A phenylalanine on a surface loop stands out at this site on a DUF192 domain-containing protein from a Deltaproteobacteria bacterium. Its neighbours include a tryptophan and several charged residues, and facing them is a helical minibinder of 93 residues. All structures and outcomes here come from computational prediction and may differ from real binding.

The target sequence is MAACSNTGAKREDGDPMPPKPTTSGAKVYLSTPRGEVAVEVEIVDTWPKIEKGLMHREHLAPDAGMLFKMGFESDHAFYMRNTLIPLDMIFIRKDLTVAGVVENAEPKTEKLRRVNLPSYYVLEVNGGYTRSHGVNAGARVRFEGIQP

The starting binder is DDDIWRILMIIHALSYAAKQLKEYLDEGDFEEAEEKIEELKSIEGIEEFIEEVDEILEEYEDEIEELSEEDEEFKNLIENAKYLLEKLKEALQ

Modelled complex:
């Protein structure tokens, strides 16, 4: 036994990575009156994954989110079916500006949430995130490690 | 049920895109119409998506018909979504 090898597995691993290359380091930056904030994102870009979203998740790290690449610009609408934590939904235009925000969507509700404006992406973060960071319609968005 | 909500989410997105396409065509903005169709065709998994939507529309045909008789806005959403699906199938052959 090498003493170092016995210690190599002590650190907790985060959630299992999906087999798809969710690029560690994929980030969405949002402009706010107090500067730019960063959200570390899982990307979903197929319809089955979009439908599932953050369902069944019991926790989402404070600066983590899920970026939905919808693939076309439209008046997208989301529900909270089987979603266990409150979420803010940030609807983002193709030109990378925030079209609007739905704040604090209530868990396990099926009411469709939308901003009635075209969007190409949706970013879901913990409920209250947008109010606490000052993320509003018109905010500029920048991607890191994400193909548009 | 829960399946109705899946239909509504999809139908809203498709209906909006359909209205955009119709507006481009009505105004003679044919380059914009073509760009919209190309955008939609380039979605990864678009053929599987179309198949899924067709299956949902067929599976819930009776419920959709009932809602369409009671709600003109819903009826228009369904008609627009079907219009777009037909245009996409035509473009994909």
């Amino acid at each position: 036994m090498a003493a170092c090898s016995n210690t190599g597995a002590k650190r907790e691993d985060g959630d299992p990575m999906p087999p798809k290359p969710t690029t560690s380091g994929a980030k969405v930056y949002l402009s706010t009156p107090r500067g730019e904030v960063a959200v570390e994102v899982e990307i979903v870009d197929t319809w089955p994954k979009i439908e599932k979203g953050l369902m069944h998740r019991e926790h989402l790290a404070p600066d983590a989110g899920m970026l939905f690449k919808m693939g076309f610009e439209s008046d997208h609408a989301f529900y909270m079916r089987n979603t266990l934590i409150p979420l803010d939904m940030i609807f983002i235009r193709k030109d990378l500006t925030v079209a609007g925000v739905v704040e604090n969507a209530e868990p396990k509700t099926e009411k469709l949430r939308r901003v009635n404006l075209p969007s190409y992406y949706v970013l879901e973060v913990n409920g209250g995130y947008t109010r606490s960071h000052g993320v509003n319609a018109g905010a500029r968005v920048r991607f890191e490690g994400i193909q548009p | 049920d829960d399946d109705i909500w899946r239909i509504l989410m999809i139908i809203h997105a498709l209906s909006y895109a359909a209205k955009q396409l119709k507006e481009y065509l009505d105004e003679g903005d044919f380059e914009e119409a073509e760009e919209k169709i190309e955008e939609l065709k380039s979605i990864e998994g678009i053929e599987e998506f179309i198949e899924e939507v067709d299956e949902i529309l067929e599976e819930y045909e009776d419920e959709i018909e009932e809602l369409s008789e009671e709600d003109e806005e819903f009826k228009n959403l369904i008609e627009n979504a079907k219009y777009l699906l037909e245009k996409l199938k035509e473009a994909l052959q």

That phenylalanine is the target's Phe72, against which the binder initially sets Ala13, Ala17, Glu39, Leu40 and Ile43. Each round makes replacements in the binder and compares the result with the template, meaning the best design so far.

Round one makes H12F/A13S/K36L/E44G, and the predicted outcome is a gain in binding. In the binder's first helix, His12 hydrogen-bonds to the target's Arg114, whereas Phe12 rests against the target's Ala77, Leu112 and Arg114, a surface that suits an aromatic ring. Ser13 gives up alanine's contact with Phe72 but adds a hydrogen bond to the target's His76. Leu36 loses lysine's hydrogen bond to the backbone of the target's Glu73. In a binder loop, Gly44 removes a negative charge near the target's Asp45 and forms a backbone hydrogen bond with the target's Trp47. The pose also shifts, so no single replacement can take the credit. This variant becomes the template.

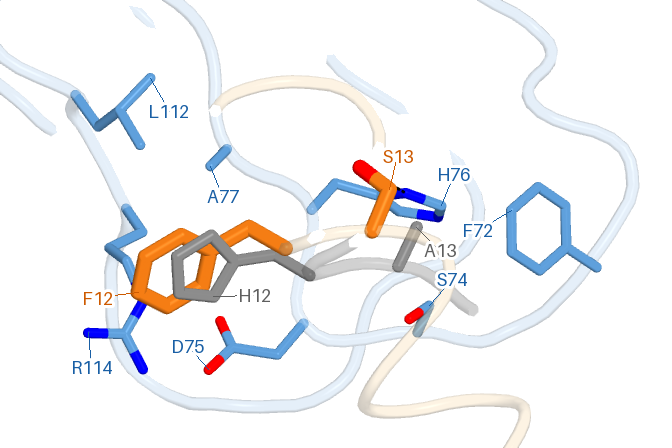
H12F and A13S near the target's Phe72, His76, Leu112 and Arg114, with old side chains gray, new ones orange and target residues blue. In every panel, a dashed line is a polar contact in that particular model; the text follows the consensus of the predictions, so the two can differ.

In round two, A81V is predicted to enhance affinity greatly. Neither alanine nor valine at this position in the binder's fourth helix makes steady contact with the target. Elsewhere, the binder's Leu14 reaches Phe72 and its Ser13 bonds to the backbone of the target's Ala77, while its Asp2 loses a salt bridge and its Phe12 leaves Ala77. The larger side chain may act indirectly, through the binder's own packing. Val81 is carried forward.

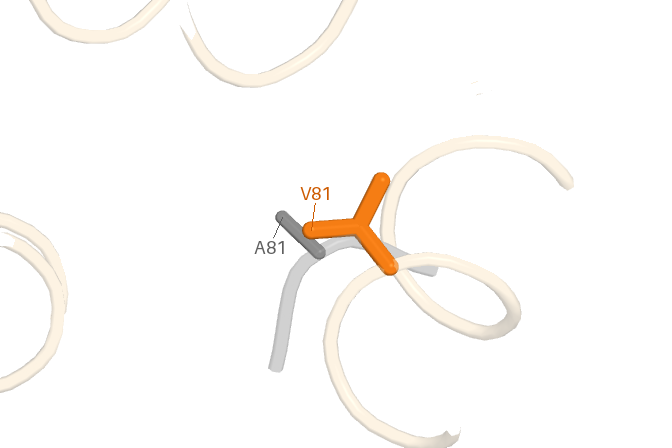
A81V, with no target residue close enough to be drawn.

Round three sets I46V/E52D against the template, and its modelled binding is superior. Both replacements shorten side chains in the binder's third helix. Val46 lies against the target's Trp47 as isoleucine did, and Asp52 remains near the like charge of the target's Glu51. These contacts explain little, although the binder's Tyr16 and Ile43 now reach the target's Glu73 and Thr46, respectively. Both replacements are kept.

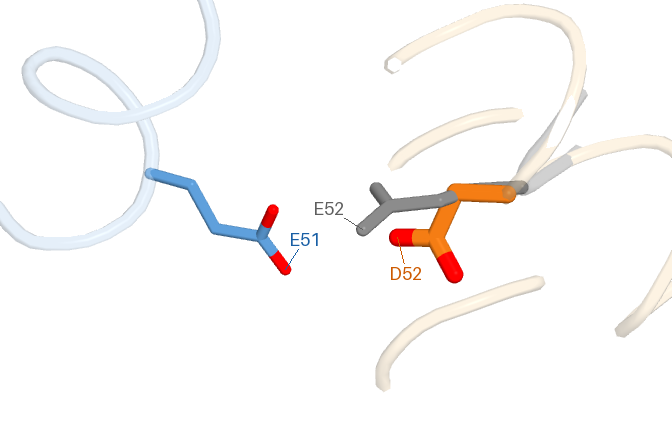
E52D beside the target's Glu51.

With L36K/G44E, in round four, the binder is expected to hold the target far more loosely. The pair restores two starting residues. Lys36 only grazes the target's Glu73, and Glu44 meets the target's Thr46 but lacks glycine's backbone bond to Trp47. Several contacts along the binder's first helix also disappear. At least one of Leu36 and Gly44 appears to matter, and both stay.

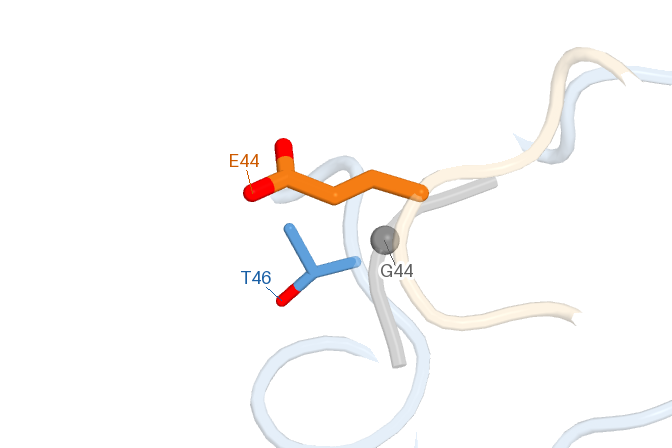
G44E beside the target's Thr46.

Round five's A18G severely compromises predicted affinity. Binder position 18 has no steady target contact with either residue, yet Asp2 and Asp3 of the same helix lose their bonds to the target's Arg81. Glycine generally destabilises helices, which could contribute, but the contacts do not establish a cause. The template is unchanged.

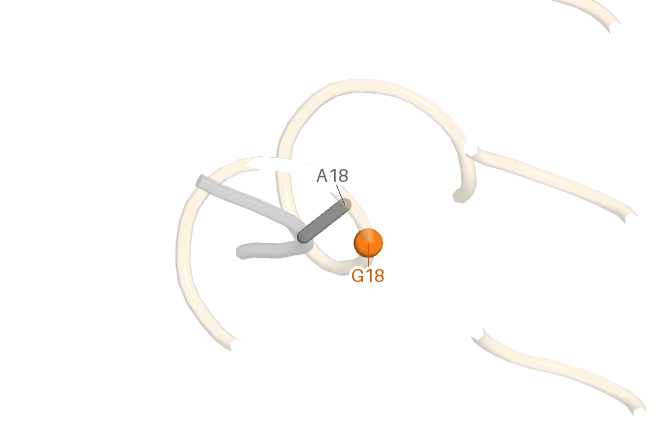
A18G, with no target residue near enough to be shown.

In round six, R6K/G45F leaves the design a much weaker binder in the prediction. The binder's Arg6 lies against the target's Tyr79 and forms a salt bridge with its Glu51, while the binder's Gly45 brushes the target's Trp47 and Pro48. The variant cannot be placed reliably, so its contacts are unknown. Lysine may match arginine's reach poorly, or phenylalanine may crowd the loop. Neither is adopted.

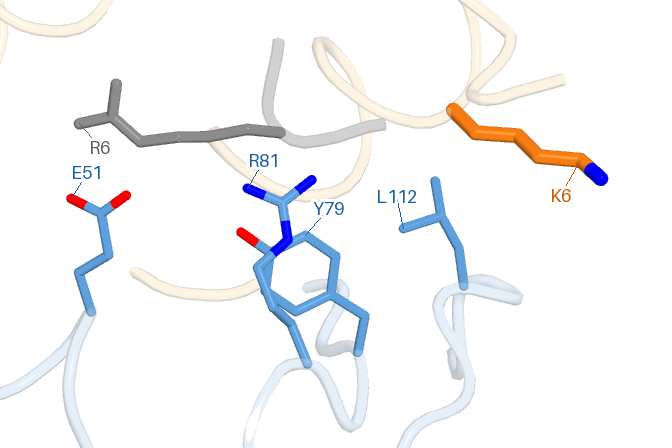
R6K laid onto the earlier design's pose, near the target's Glu51, Tyr79 and Arg81.

For I7L/A18G, in round seven, the computed outcome is a gain in binding. Neither position touches the target steadily, before or after. The binder's Trp5 gains contact with the target's Lys111 and its Glu39 with the target's Tyr120, while its Val46 slips away from Trp47. Since A18G alone fares badly on the same template, Leu7 makes the difference, perhaps by changing how the first helix settles. I7L is not tested alone, so whether Gly18 helps is unknown. The pair enters the template.

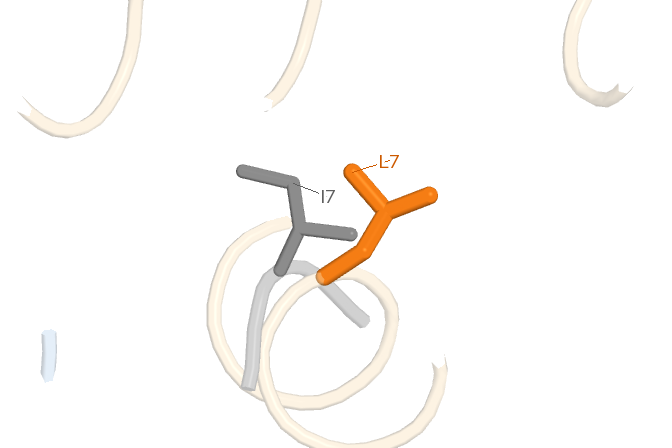
I7L, with no target residue within drawing range.

Round eight's L8M/A17Y is predicted to reduce affinity sharply. The binder's Leu8 only skims the target's Leu112, but its Ala17 fits against Phe72 and shares a backbone hydrogen bond with the target's Ser74. No dependable pose emerges for the variant. Tyrosine may be too large for this close approach, though methionine's share cannot be separated. The template stands.

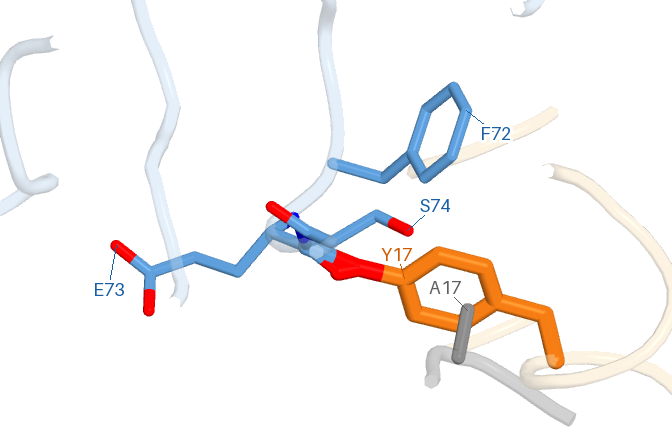
A17Y near the target's Phe72, Glu73 and Ser74.

Round nine compares Y16R with the template, and its modelled binding is far inferior. The binder's Tyr16 spreads across the target's Glu73, Ser74, Asp75 and Pro118. Arginine keeps the last three and adds a salt bridge to Asp75, but the binder's Ala17 loses its bond to Ser74, and its Glu39 parts from Tyr120. A broad ring apparently serves this patch better than a flexible, complementary charge. Tyr16 stays.

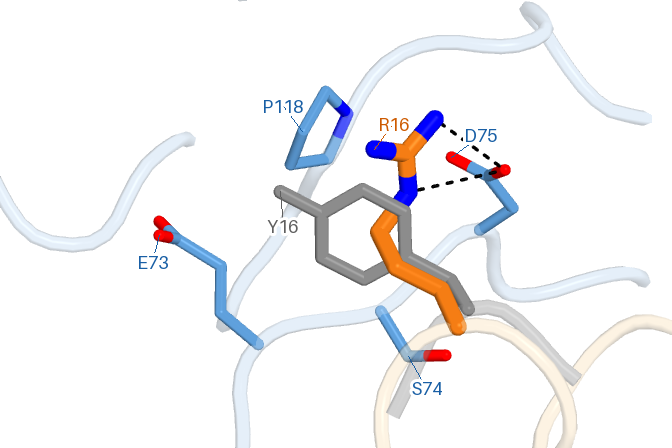
Y16R near the target's Glu73, Ser74, Asp75 and Pro118.

With I10L, in round ten, the binder is expected to hold the target about as tightly as the template does. Ile10, in the first helix, has no steady target contact, and leucine merely brushes the target's Glu51. Exchanging these similar hydrophobic residues changes little, and isoleucine is retained.

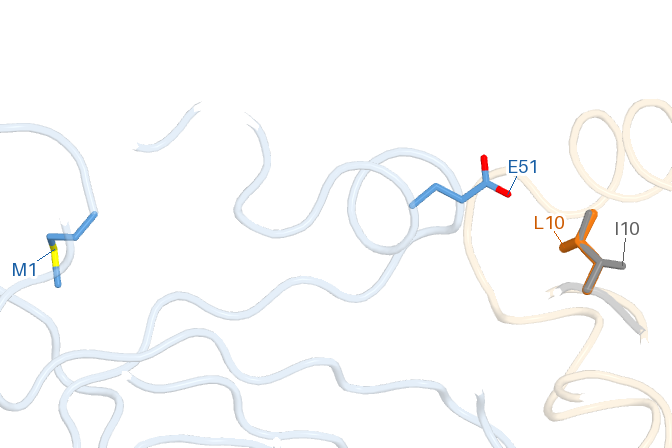
I10L near the target's Met1 and Glu51.

Round eleven's R6E/V46A badly compromises predicted affinity. Glutamate puts a negative charge where the binder's Arg6 pairs with the target's Glu51, and alanine shortens a valine that only grazes Trp47. Charge repulsion is a plausible cause, but the replacements come together and the variant's pose is too uncertain to inspect. Both are discarded.

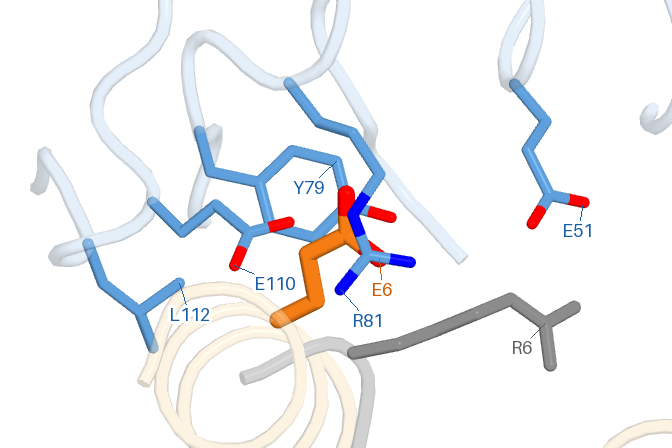
R6E laid onto the earlier design's pose, near the target's Glu51, Arg81 and Glu110.

In round twelve, D3Y/L14G leaves a much weaker binder by prediction. Tyrosine removes the charge with which the binder's Asp3 pairs with the target's Arg81, and glycine removes the Leu14 side chain that rests on Phe72. Either could explain why the variant has no reliable placement. The template is kept.

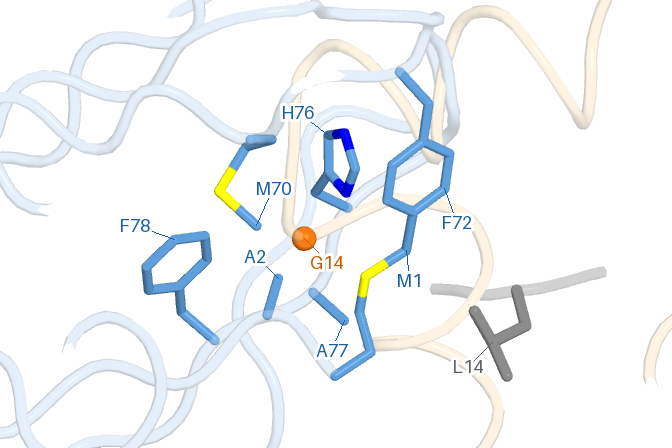
L14G laid onto the earlier design's pose, near the target's Met70, Phe72 and Phe78.

For round thirteen's R6F/I10D/F12L/G44N, the computed outcome is a large loss of binding. The set removes the charge that pairs with the target's Glu51, adds an acid near it, takes the ring off the target's Leu112 and Arg114, and alters the glycine bonded to Trp47. With four replacements and no trustworthy pose, blame cannot be assigned. None is carried forward.

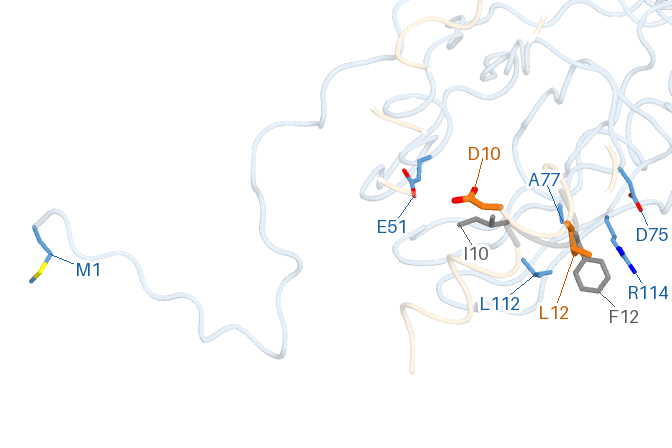
F12L and I10D near the target's Glu51, Leu112 and Arg114.

In round fourteen, F12N/G44E is predicted to lower affinity greatly. Asn12 trades phenylalanine's packing for hydrogen bonds to the target's Arg114 and Asp75 backbone. Glu44 touches the target's Thr46 and this time preserves the backbone bond to Trp47. The new polar bonds may be poor compensation for the ring, although Glu44 could also be responsible. The template remains.

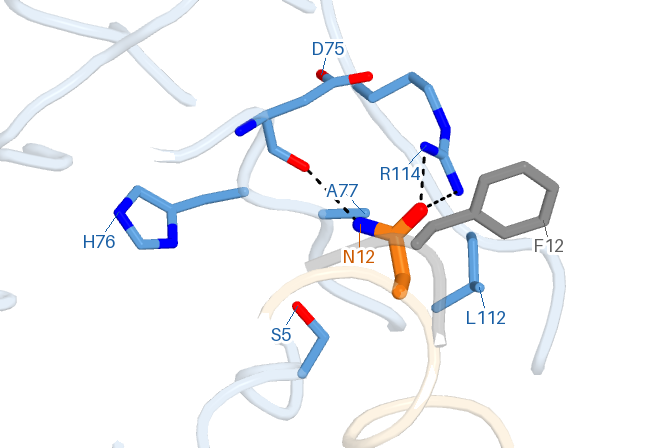
F12N near the target's Asp75, Leu112 and Arg114.

Round fifteen sets L8A/G44V against the template, and its modelled binding is far inferior. Ala8 skims the target's Leu112 much as leucine does. Val44 keeps the Trp47 backbone bond and meets the target's Thr46, while the binder's Ile43 loses Thr46 and its Tyr16 and Glu39 each lose a contact. That backbone bond alone is evidently insufficient. Glycine's conformational freedom may matter, though every replacement of it comes with other changes. This variant is set aside.

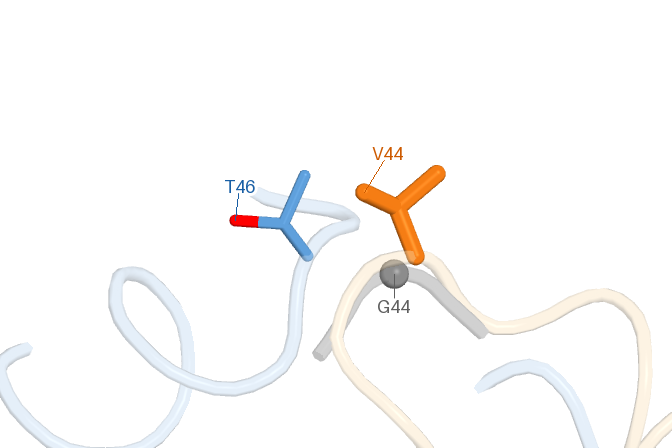
G44V beside the target's Thr46.

The best design overall is that of round seven, carrying I7L/H12F/A13S/A18G/K36L/E44G/I46V/E52D/A81V. It has a confidently modelled interface and is predicted to bind far better than the start.

Its sequence is DDDIWRLLMIIFSLSYAGKQLKEYLDEGDFEEAEELIEELKSIGGVEEFIEDVDEILEEYEDEIEELSEEDEEFKNLIENVKYLLEKLKEALQ

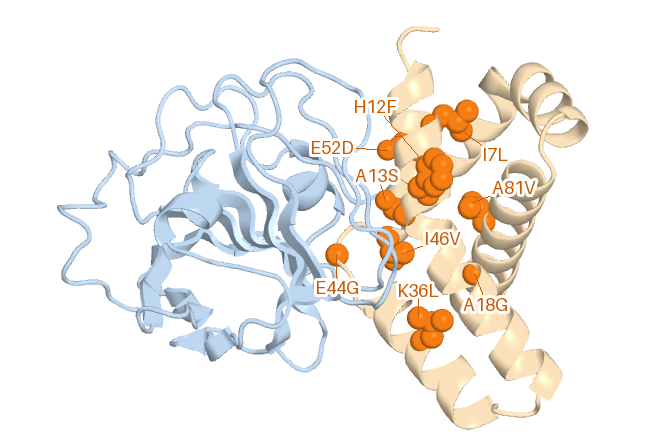
The whole final complex, with the target pale blue, the binder pale orange and side chains that differ from the start as orange spheres.

The predictions favor a binder that surrounds the target's Phe72 with hydrophobic side chains, here Leu14, Ala17, Leu40 and Ile43. They favor aromatic rings at binder position 12, against the target's Leu112 and Arg114, and at 16, across its Glu73 to Asp75 and Pro118. The binder's Trp5 and Met9 cover the target's Tyr79 and Leu112, and its small, polar Ser13 bonds to Ser74 and Ala77. At the target's Trp47, the preferred arrangement is packing from the binder's Ile43 and Phe49, with glycine at 44. The binder's Asp3, Arg6 and Glu39 supply opposite charges to the target's Arg81, Glu51 and Lys94, respectively.

The predictions disfavor trading the ring at binder position 16 for a charge. Less certainly, since the replacements come in groups, they argue against bulk at 17 or 45 and against giving up Arg6, Phe12, Leu14 or Gly44. Binder positions 7, 18 and 81 strongly influence predicted binding without steady target contact, so they are best judged in combination with the rest of the design.